The target is a MoaD/ThiS family protein from a Hadesarchaea archaeon, with this sequence: MQITVKLSGGLEKIAGTREIKVTISEGETVDTIFLKLSRRYPRMVESLFDPITGEIAGKYEVLLNGRHLREGLYTKLKNRDELLLTPKEEPPATG

We start from this 63-residue minibinder: MSLASLSRRQKRLLKIFMAIMYAYAEEAADKLGLKGKERRRFIKREMKEGEEFFLRKMKKRGF

Predicted structure:
């Protein structure tokens, strides 16, 4: 199945493209996308994701078809799903 | 600590970490001008060291 990864907010400049198509097996989860991206775009994935903690860097978010990930990185994907990798707007309640 | 003691999630994180480490190990080998057998041996050593680093970090966090 094919997943479209869209990049914004500077990530597209690091990767050199605004859109990446990723082919994965059926039943795979979002972390498989990061694995595949890390092989080709290691600097982008390192800036976005910390594999030691398993967390997306706090200034970024990942949206699945415009919605938050319900099971984090272990959210299952369907054919033709879209992931948007984007900076968060600065949250007004950080203080 | 061994790889067998990692949880399923930790094993998946390890795969991502090692992919990033491999990319950096290749870059380092290129900067050092390593070729053939010397390059393969260097990368293998870097990957083993990275794996050990990951295991130490999981032990420290996983208590």
């Amino acid at each position: 199945m094919q997943i479209t990864v869209k990049l914004s907010g500077g990530l597209e400049k690091i990767a050199g493209t605004r859109e990446i198509k990723v082919t994965i097996s059926e039943g795979e989860t979002v972390d498989t996308i990061f694995l595949k991206l890390s092989r080709r775009y290691p600097r982008m994935v390192e800036s976005l994701f910390d594999p030691i903690t398993g967390e997306i860097a706090g200034k970024y978010e990942v949206l699945l078809n415009g919605r938050h990930l319900r099971e984090g990185l272990y959210t299952k994907l369907k054919n033709r799903d879209e992931l948007l990798l984007t900076p968060k707007e600065e949250p007004p309640a950080t203080g | 600590m061994s790889l067998a003691s990692l949880s399923r999630r930790q094993k998946r994180l390890l795969k991502i970490f090692m992919a990033i480490m491999y990319a950096y190990a290749e870059e380092a080998a290129d900067k050092l001008g390593l070729k053939g057998k010397e390059r393969r041996r260097f990368i293998k050593r870097e990957m083993k060291e990275g794996e050990e680093f990951f295991l130490r970090k999981m032990k420290k966090r996983g208590f």

Every structure and binding effect we discuss is computed, not measured.

Our first variant swaps I to H at position 16, in the binder's first helix. The predicted effect is a looser hold on the target. The isoleucine rests against the target's L35, F49 and P51, whereas the histidine variant cannot be placed reliably. A polar ring probably suits that greasy patch poorly. The starting design remains our baseline, the best design so far.

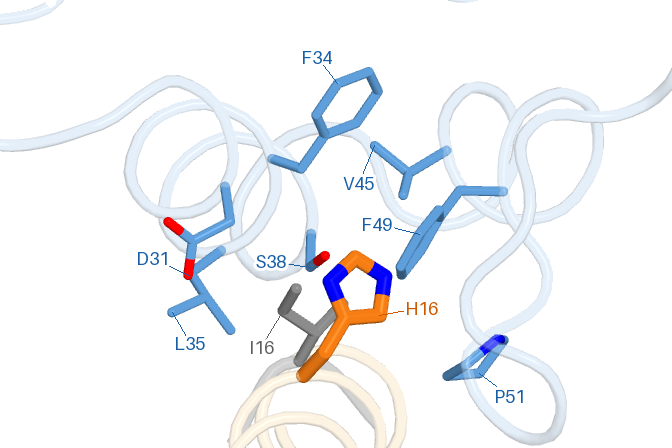
I to H at binder position 16, with the old side chain gray, the new one orange, and target residues including L35, F49 and P51 blue. In every panel, a dashed line is a polar contact in that particular model; only those that persist from model to model count as bonds in the text.

Further along that helix, A to I at position 23 makes predicted binding about the same. Alanine touches the target's P42, isoleucine reaches R43 as well, and the binder's I16 picks up target S38. The extra contact brings no clear benefit, so we keep alanine.

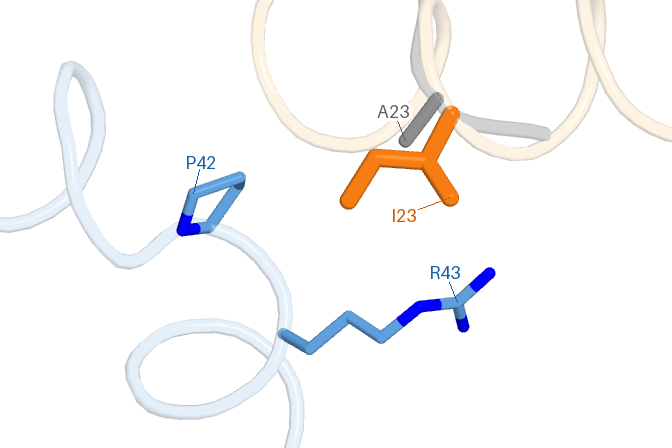
A to I at position 23 beside target P42 and R43, with the old binder laid onto the new pose.

If the binder takes on R to A at position 9 and A to G at position 23, its engagement is predicted to be greatly enhanced. Both first-helix positions lose contact: A9 only grazes the target's Y74, where arginine packed, and G23 just brushes target R39 and P42. Their neighbors gain, though, with binder I20 and Y24 meeting target P42, and binder Y22 meeting target R39. Perhaps the helix settles differently, but we can't credit either swap alone. This is our new baseline.

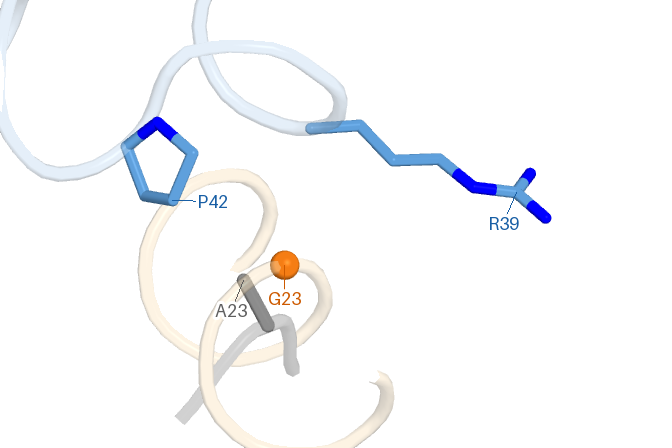
A to G at position 23, with target R39 and P42.

As for Y to I at position 24, the binder is expected to bind more loosely. This first-helix tyrosine lies against the target's P42, R43 and E46, and hydrogen-bonds to E46. Isoleucine keeps P42 and R43 but loses E46, presumably for want of reach and a hydroxyl. Tyrosine stays.

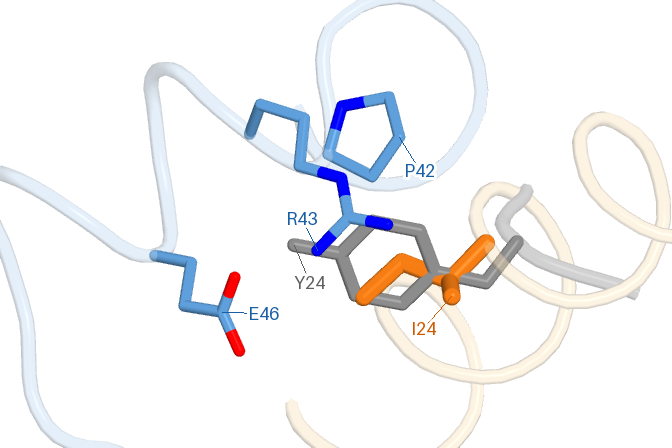
Y to I at position 24, with target P42, R43 and E46.

Now we swap Y to E at position 24, and the modelled hold is far looser. Glutamate retains packing only with target P42, and brings a negative charge close to target E46, the tyrosine's hydrogen-bond partner. Repulsion could explain why it fares worse than isoleucine, even though binder I20 gains contact with E46. We leave the baseline alone.

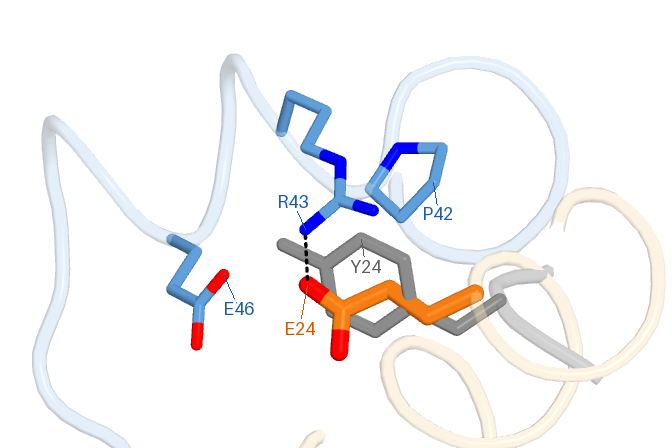
Y to E at position 24, with target P42, R43 and E46.

Swapping F to M at position 17 makes computed binding much weaker. From the first helix, phenylalanine covers the target's P51 and I52, while methionine reaches only P51. Being hydrophobic seems insufficient here, and the broad ring may be what spans this stretch of target loop. We keep it.

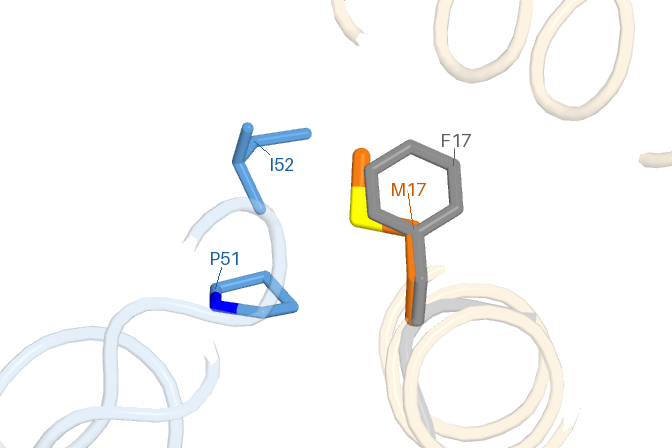
F to M at position 17, with target P51 and I52.

Suppose the first helix takes on R to E at position 12, L to E at 13, A to Q at 19 and Y to H at 24. Engagement is predicted to be severely impaired, and no dependable bound arrangement emerges. In the baseline, binder R12 forms a salt bridge with target D31, L13 touches target F49 and G54, A19 skims the target's helix, and Y24 bonds to target E46. Reversing the charge beside D31 and charging a hydrophobic contact are plausible harms, but we can't separate the swaps. None goes forward.

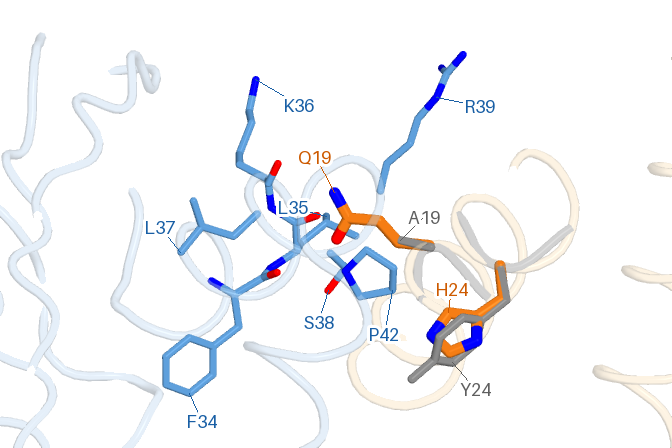
Y to H at 24 and A to Q at 19, laid onto the baseline pose near target L35, S38, R39 and P42.

With A to N at position 19 and Y to F at position 22, both in the first helix, we expect much looser binding. Alanine hardly meets the target, while asparagine hydrogen-bonds to its S38 and lies against S38 and R39. Phenylalanine, however, loses the tyrosine's contact with R39. Binder K15 and I16 gain packing, but R12 lets go of target T29 and Y74, and I20 of target S38. A new hydrogen bond can thus accompany a poorer overall fit. The baseline stands.

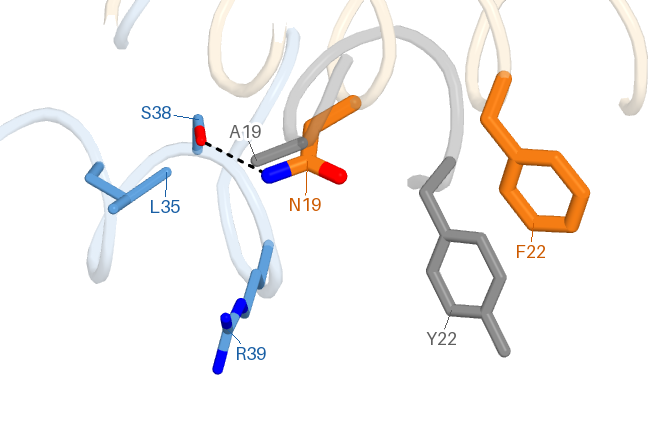
A to N at 19 and Y to F at 22, with target L35, S38 and R39.

Next comes I to M at position 20, in the same helix, and the predicted hold is tighter. Both side chains touch the target's P42, V45 and P51, but methionine trades S38 for E46. Meanwhile binder I16 gains target F34, and binder L13 loses target F49. A longer, unbranched hydrophobic chain may follow this surface more comfortably. Methionine joins the baseline.

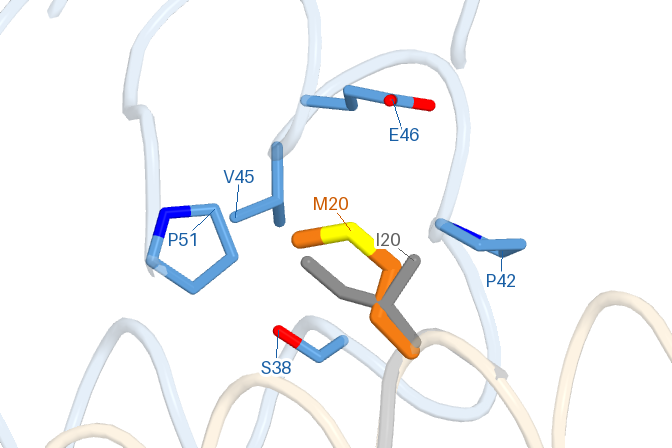
I to M at position 20, among target S38, P42, V45, E46 and P51.

Swapping E to M at position 27 leaves computed binding essentially unchanged. This first-helix glutamate forms a salt bridge with target R43, and methionine leans against that arginine instead. One interaction apparently substitutes for the other, and we retain glutamate.

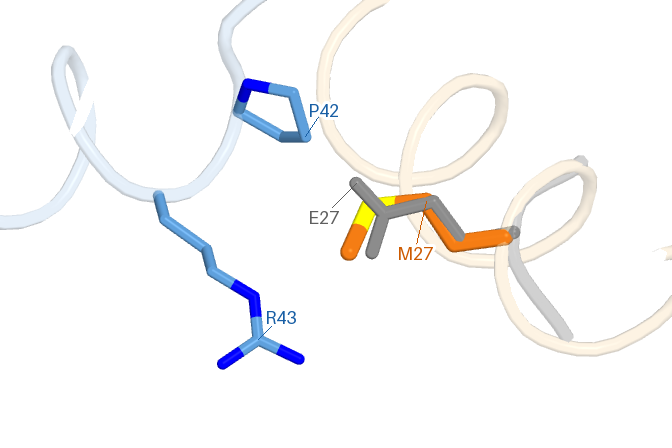
E to M at position 27, with target P42 and R43.

If the second helix takes on M to Q at position 58, engagement is expected to be preserved. Packing against target I52 gives way to a hydrogen bond with its backbone, and binder R61 gains contact with target T53. It looks like an even trade, so the baseline doesn't move.

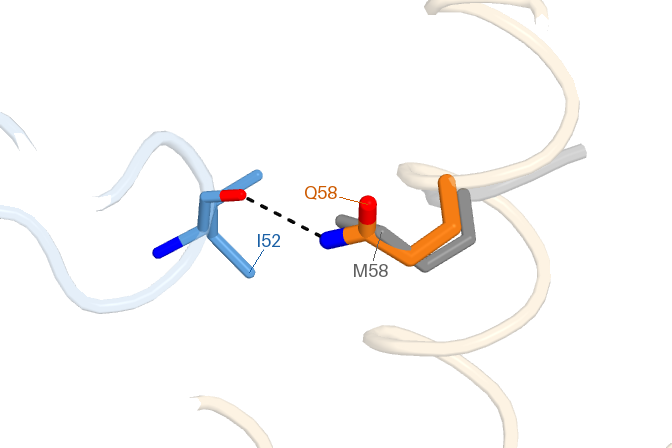
M to Q at position 58, with target I52.

Consider M to N at position 20, G to D at 23, F to Y at 54 and R to Q at 61. This variant is predicted to bind far more loosely, and its placement is uncertain. In the baseline, M20 sits among target P42, V45, E46 and P51, and the second helix's F54 meets target I52, while G23 and R61 make only glancing contact. Adding polarity at hydrophobic contacts on both helices may be the trouble, though no swap is isolated. We discard the set.

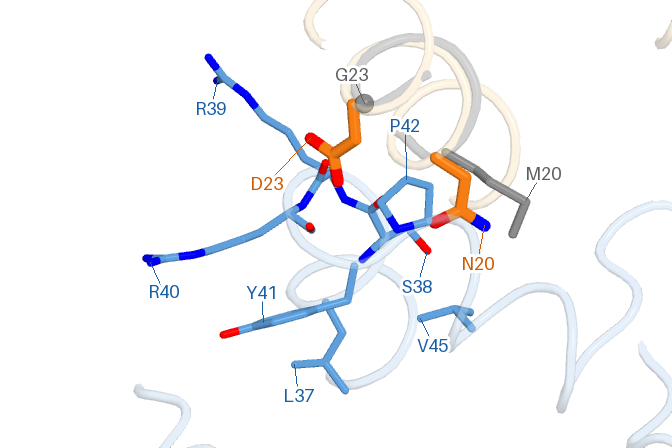
M to N at 20 and G to D at 23, laid onto the baseline pose near target S38, R39, P42 and V45.

Now we combine A to R at position 9, M to Q at 58, R to L at 61 and F to Q at 63. The computed hold is tighter. Where A9 grazed target Y74, the restored arginine hydrogen-bonds to the backbone of target T53. Binder Q58 again exchanges packing for a bond to the backbone of target I52, and L61 presses against I52, which arginine scarcely reached. Position 63, in the binder's tail, has no lasting contact either way. Leucine may supply the packing that glutamine gives up, but the gain belongs to the group, which becomes our baseline.

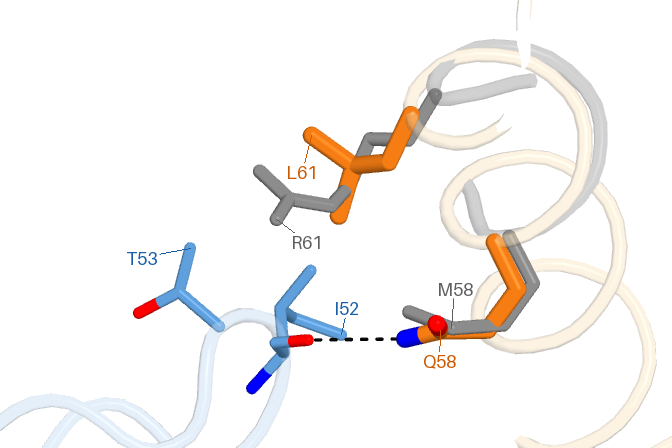
R to L at 61 and M to Q at 58, with target I52 and T53.

Swapping L to I at position 61 makes little difference to predicted binding. Isoleucine, branched nearer the backbone, only brushes the target's I52, where leucine packs. That cautions us against crediting leucine's contact alone for the previous gain. Leucine stays.

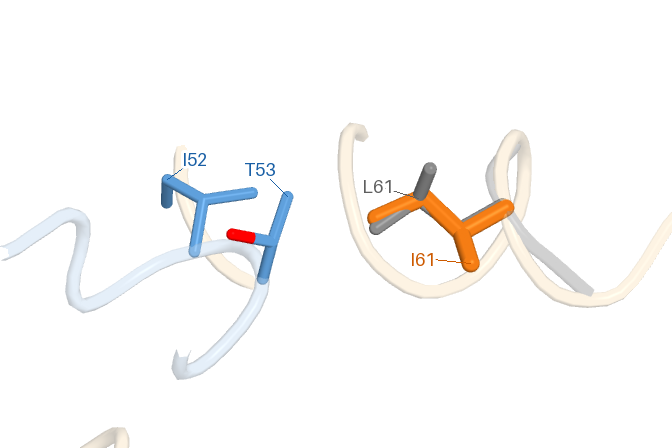
L to I at position 61, with target I52 and T53.

If the binder takes on S to T at position 2 and Y to V at position 22, modelled engagement is preserved. Position 2, in the opening loop, makes no stable contact before or after. Valine touches target R39 as tyrosine does, and binder M20 shifts from target P42 to S38. A ring seems unnecessary at 22, but we keep the baseline.

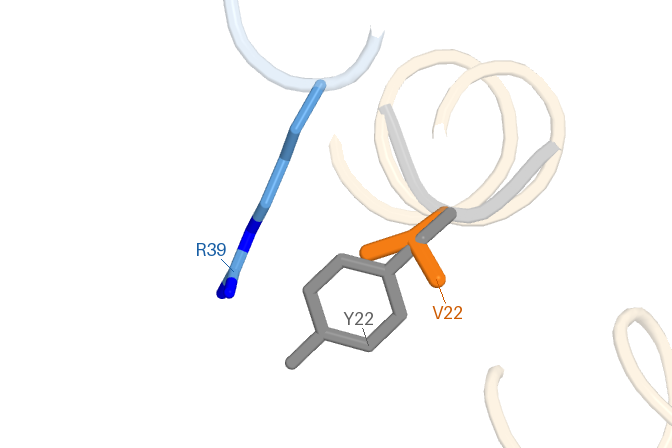
Y to V at position 22, with target R39.

As for E to K at position 49, in the binder's second helix, we expect it to bind much like the baseline. Neither side chain steadily touches the target, which probably explains why reversing the charge matters so little. We don't adopt it.

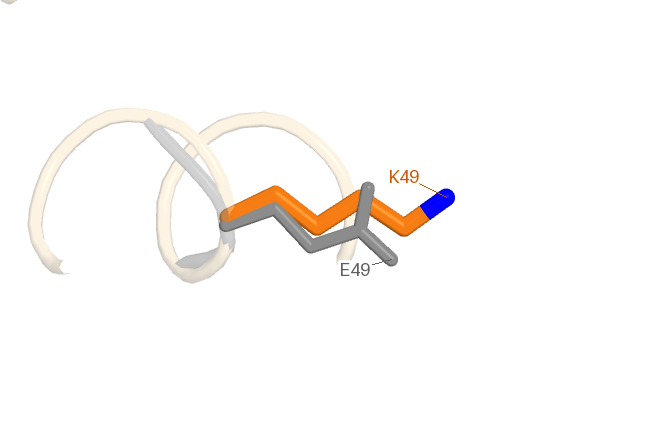
E to K at binder position 49, with no target residue near enough to draw.

We next pair M to N at position 20 with Y to E at position 22, and the predicted hold is looser. Asparagine touches target P42 and hydrogen-bonds to its backbone, but gives up methionine's contacts with V45, E46 and P51. Glutamate stays against target R39 and adds a salt bridge, while binder I16 gains target P51. The lost packing at 20 plausibly outweighs these additions, although the swaps aren't tested separately. Neither is kept.

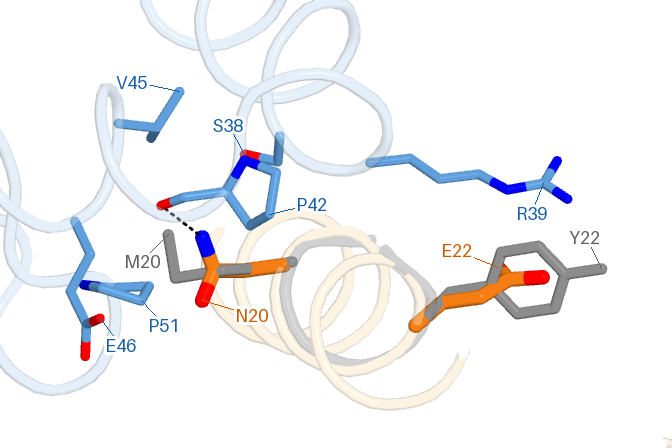
M to N at 20 and Y to E at 22, with target residues including R39, P42, V45 and P51.

Swapping L to A at position 13, Y to P at 22, E to W at 26 and E to V at 27 makes computed binding much weaker, with no trustworthy placement on the target. In the baseline, L13 touches target G54, Y22 touches target R39, and E26 and E27 form salt bridges with target R39 and R43. Those acidic side chains are now gone, and proline may distort the first helix, but we can't apportion the blame. The baseline stands.

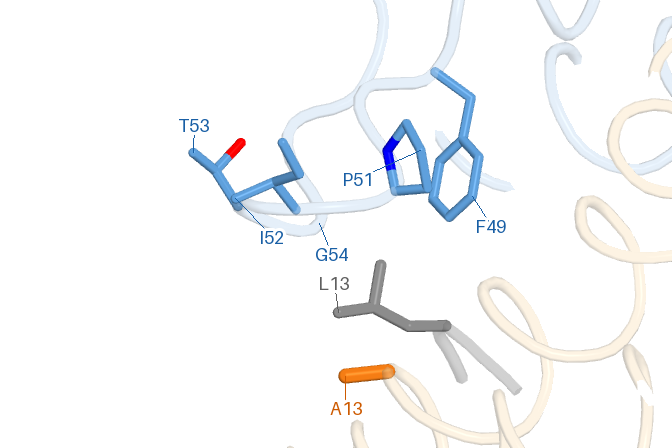
L to A at position 13, with target F49, P51, I52, T53 and G54.

Our best design overall is therefore this one: MSLASLSRRQKRLLKIFMAMMYGYAEEAADKLGLKGKERRRFIKREMKEGEEFFLRKQKKLGQ

Relative to the start, it carries I to M at position 20, A to G at 23, M to Q at 58, R to L at 61 and F to Q at 63, with position 9 back to arginine. It is predicted to bind far better than the starting design, through a confidently modelled interface.

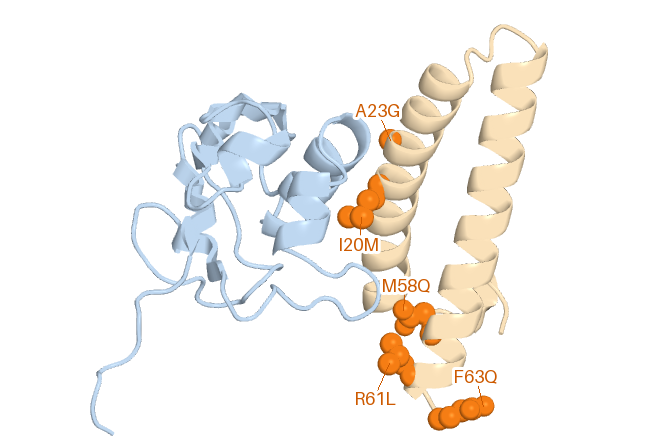
The final complex, with the target pale blue, the binder pale orange, and side chains that differ from the start as orange spheres.

So what does this target want? The predictions favor a hydrophobic face on the binder's first helix: isoleucine at 16 against target F34, L35 and F49, phenylalanine at 17 across target P51 and I52, and methionine at 20 among target P42, V45, E46 and P51. Beside these, they favor tyrosine at 24, which both packs and hydrogen-bonds to target E46. Glycine at 23 belongs to a favored pair of swaps, though its own contribution is unresolved.

Around that face, the favored design matches charges, with binder R12 opposite target D31, and binder E26 and E27 opposite target R39 and R43, although methionine serves about as well at 27. At 22, tyrosine or valine can meet target R39. Binder F54, K57 and L61 surround the target's I52, while binder Q58 and R9 hydrogen-bond to the backbone of that target loop.

The predictions disfavor histidine at 16, methionine in place of the ring at 17, and isoleucine or especially glutamate at 24. They also disfavor combinations that put asparagine at 19 or 20, acids at 12 and 13, or proline within the first helix. Above all, they favor keeping the central packing intact, even when giving it up comes with a new hydrogen bond or salt bridge.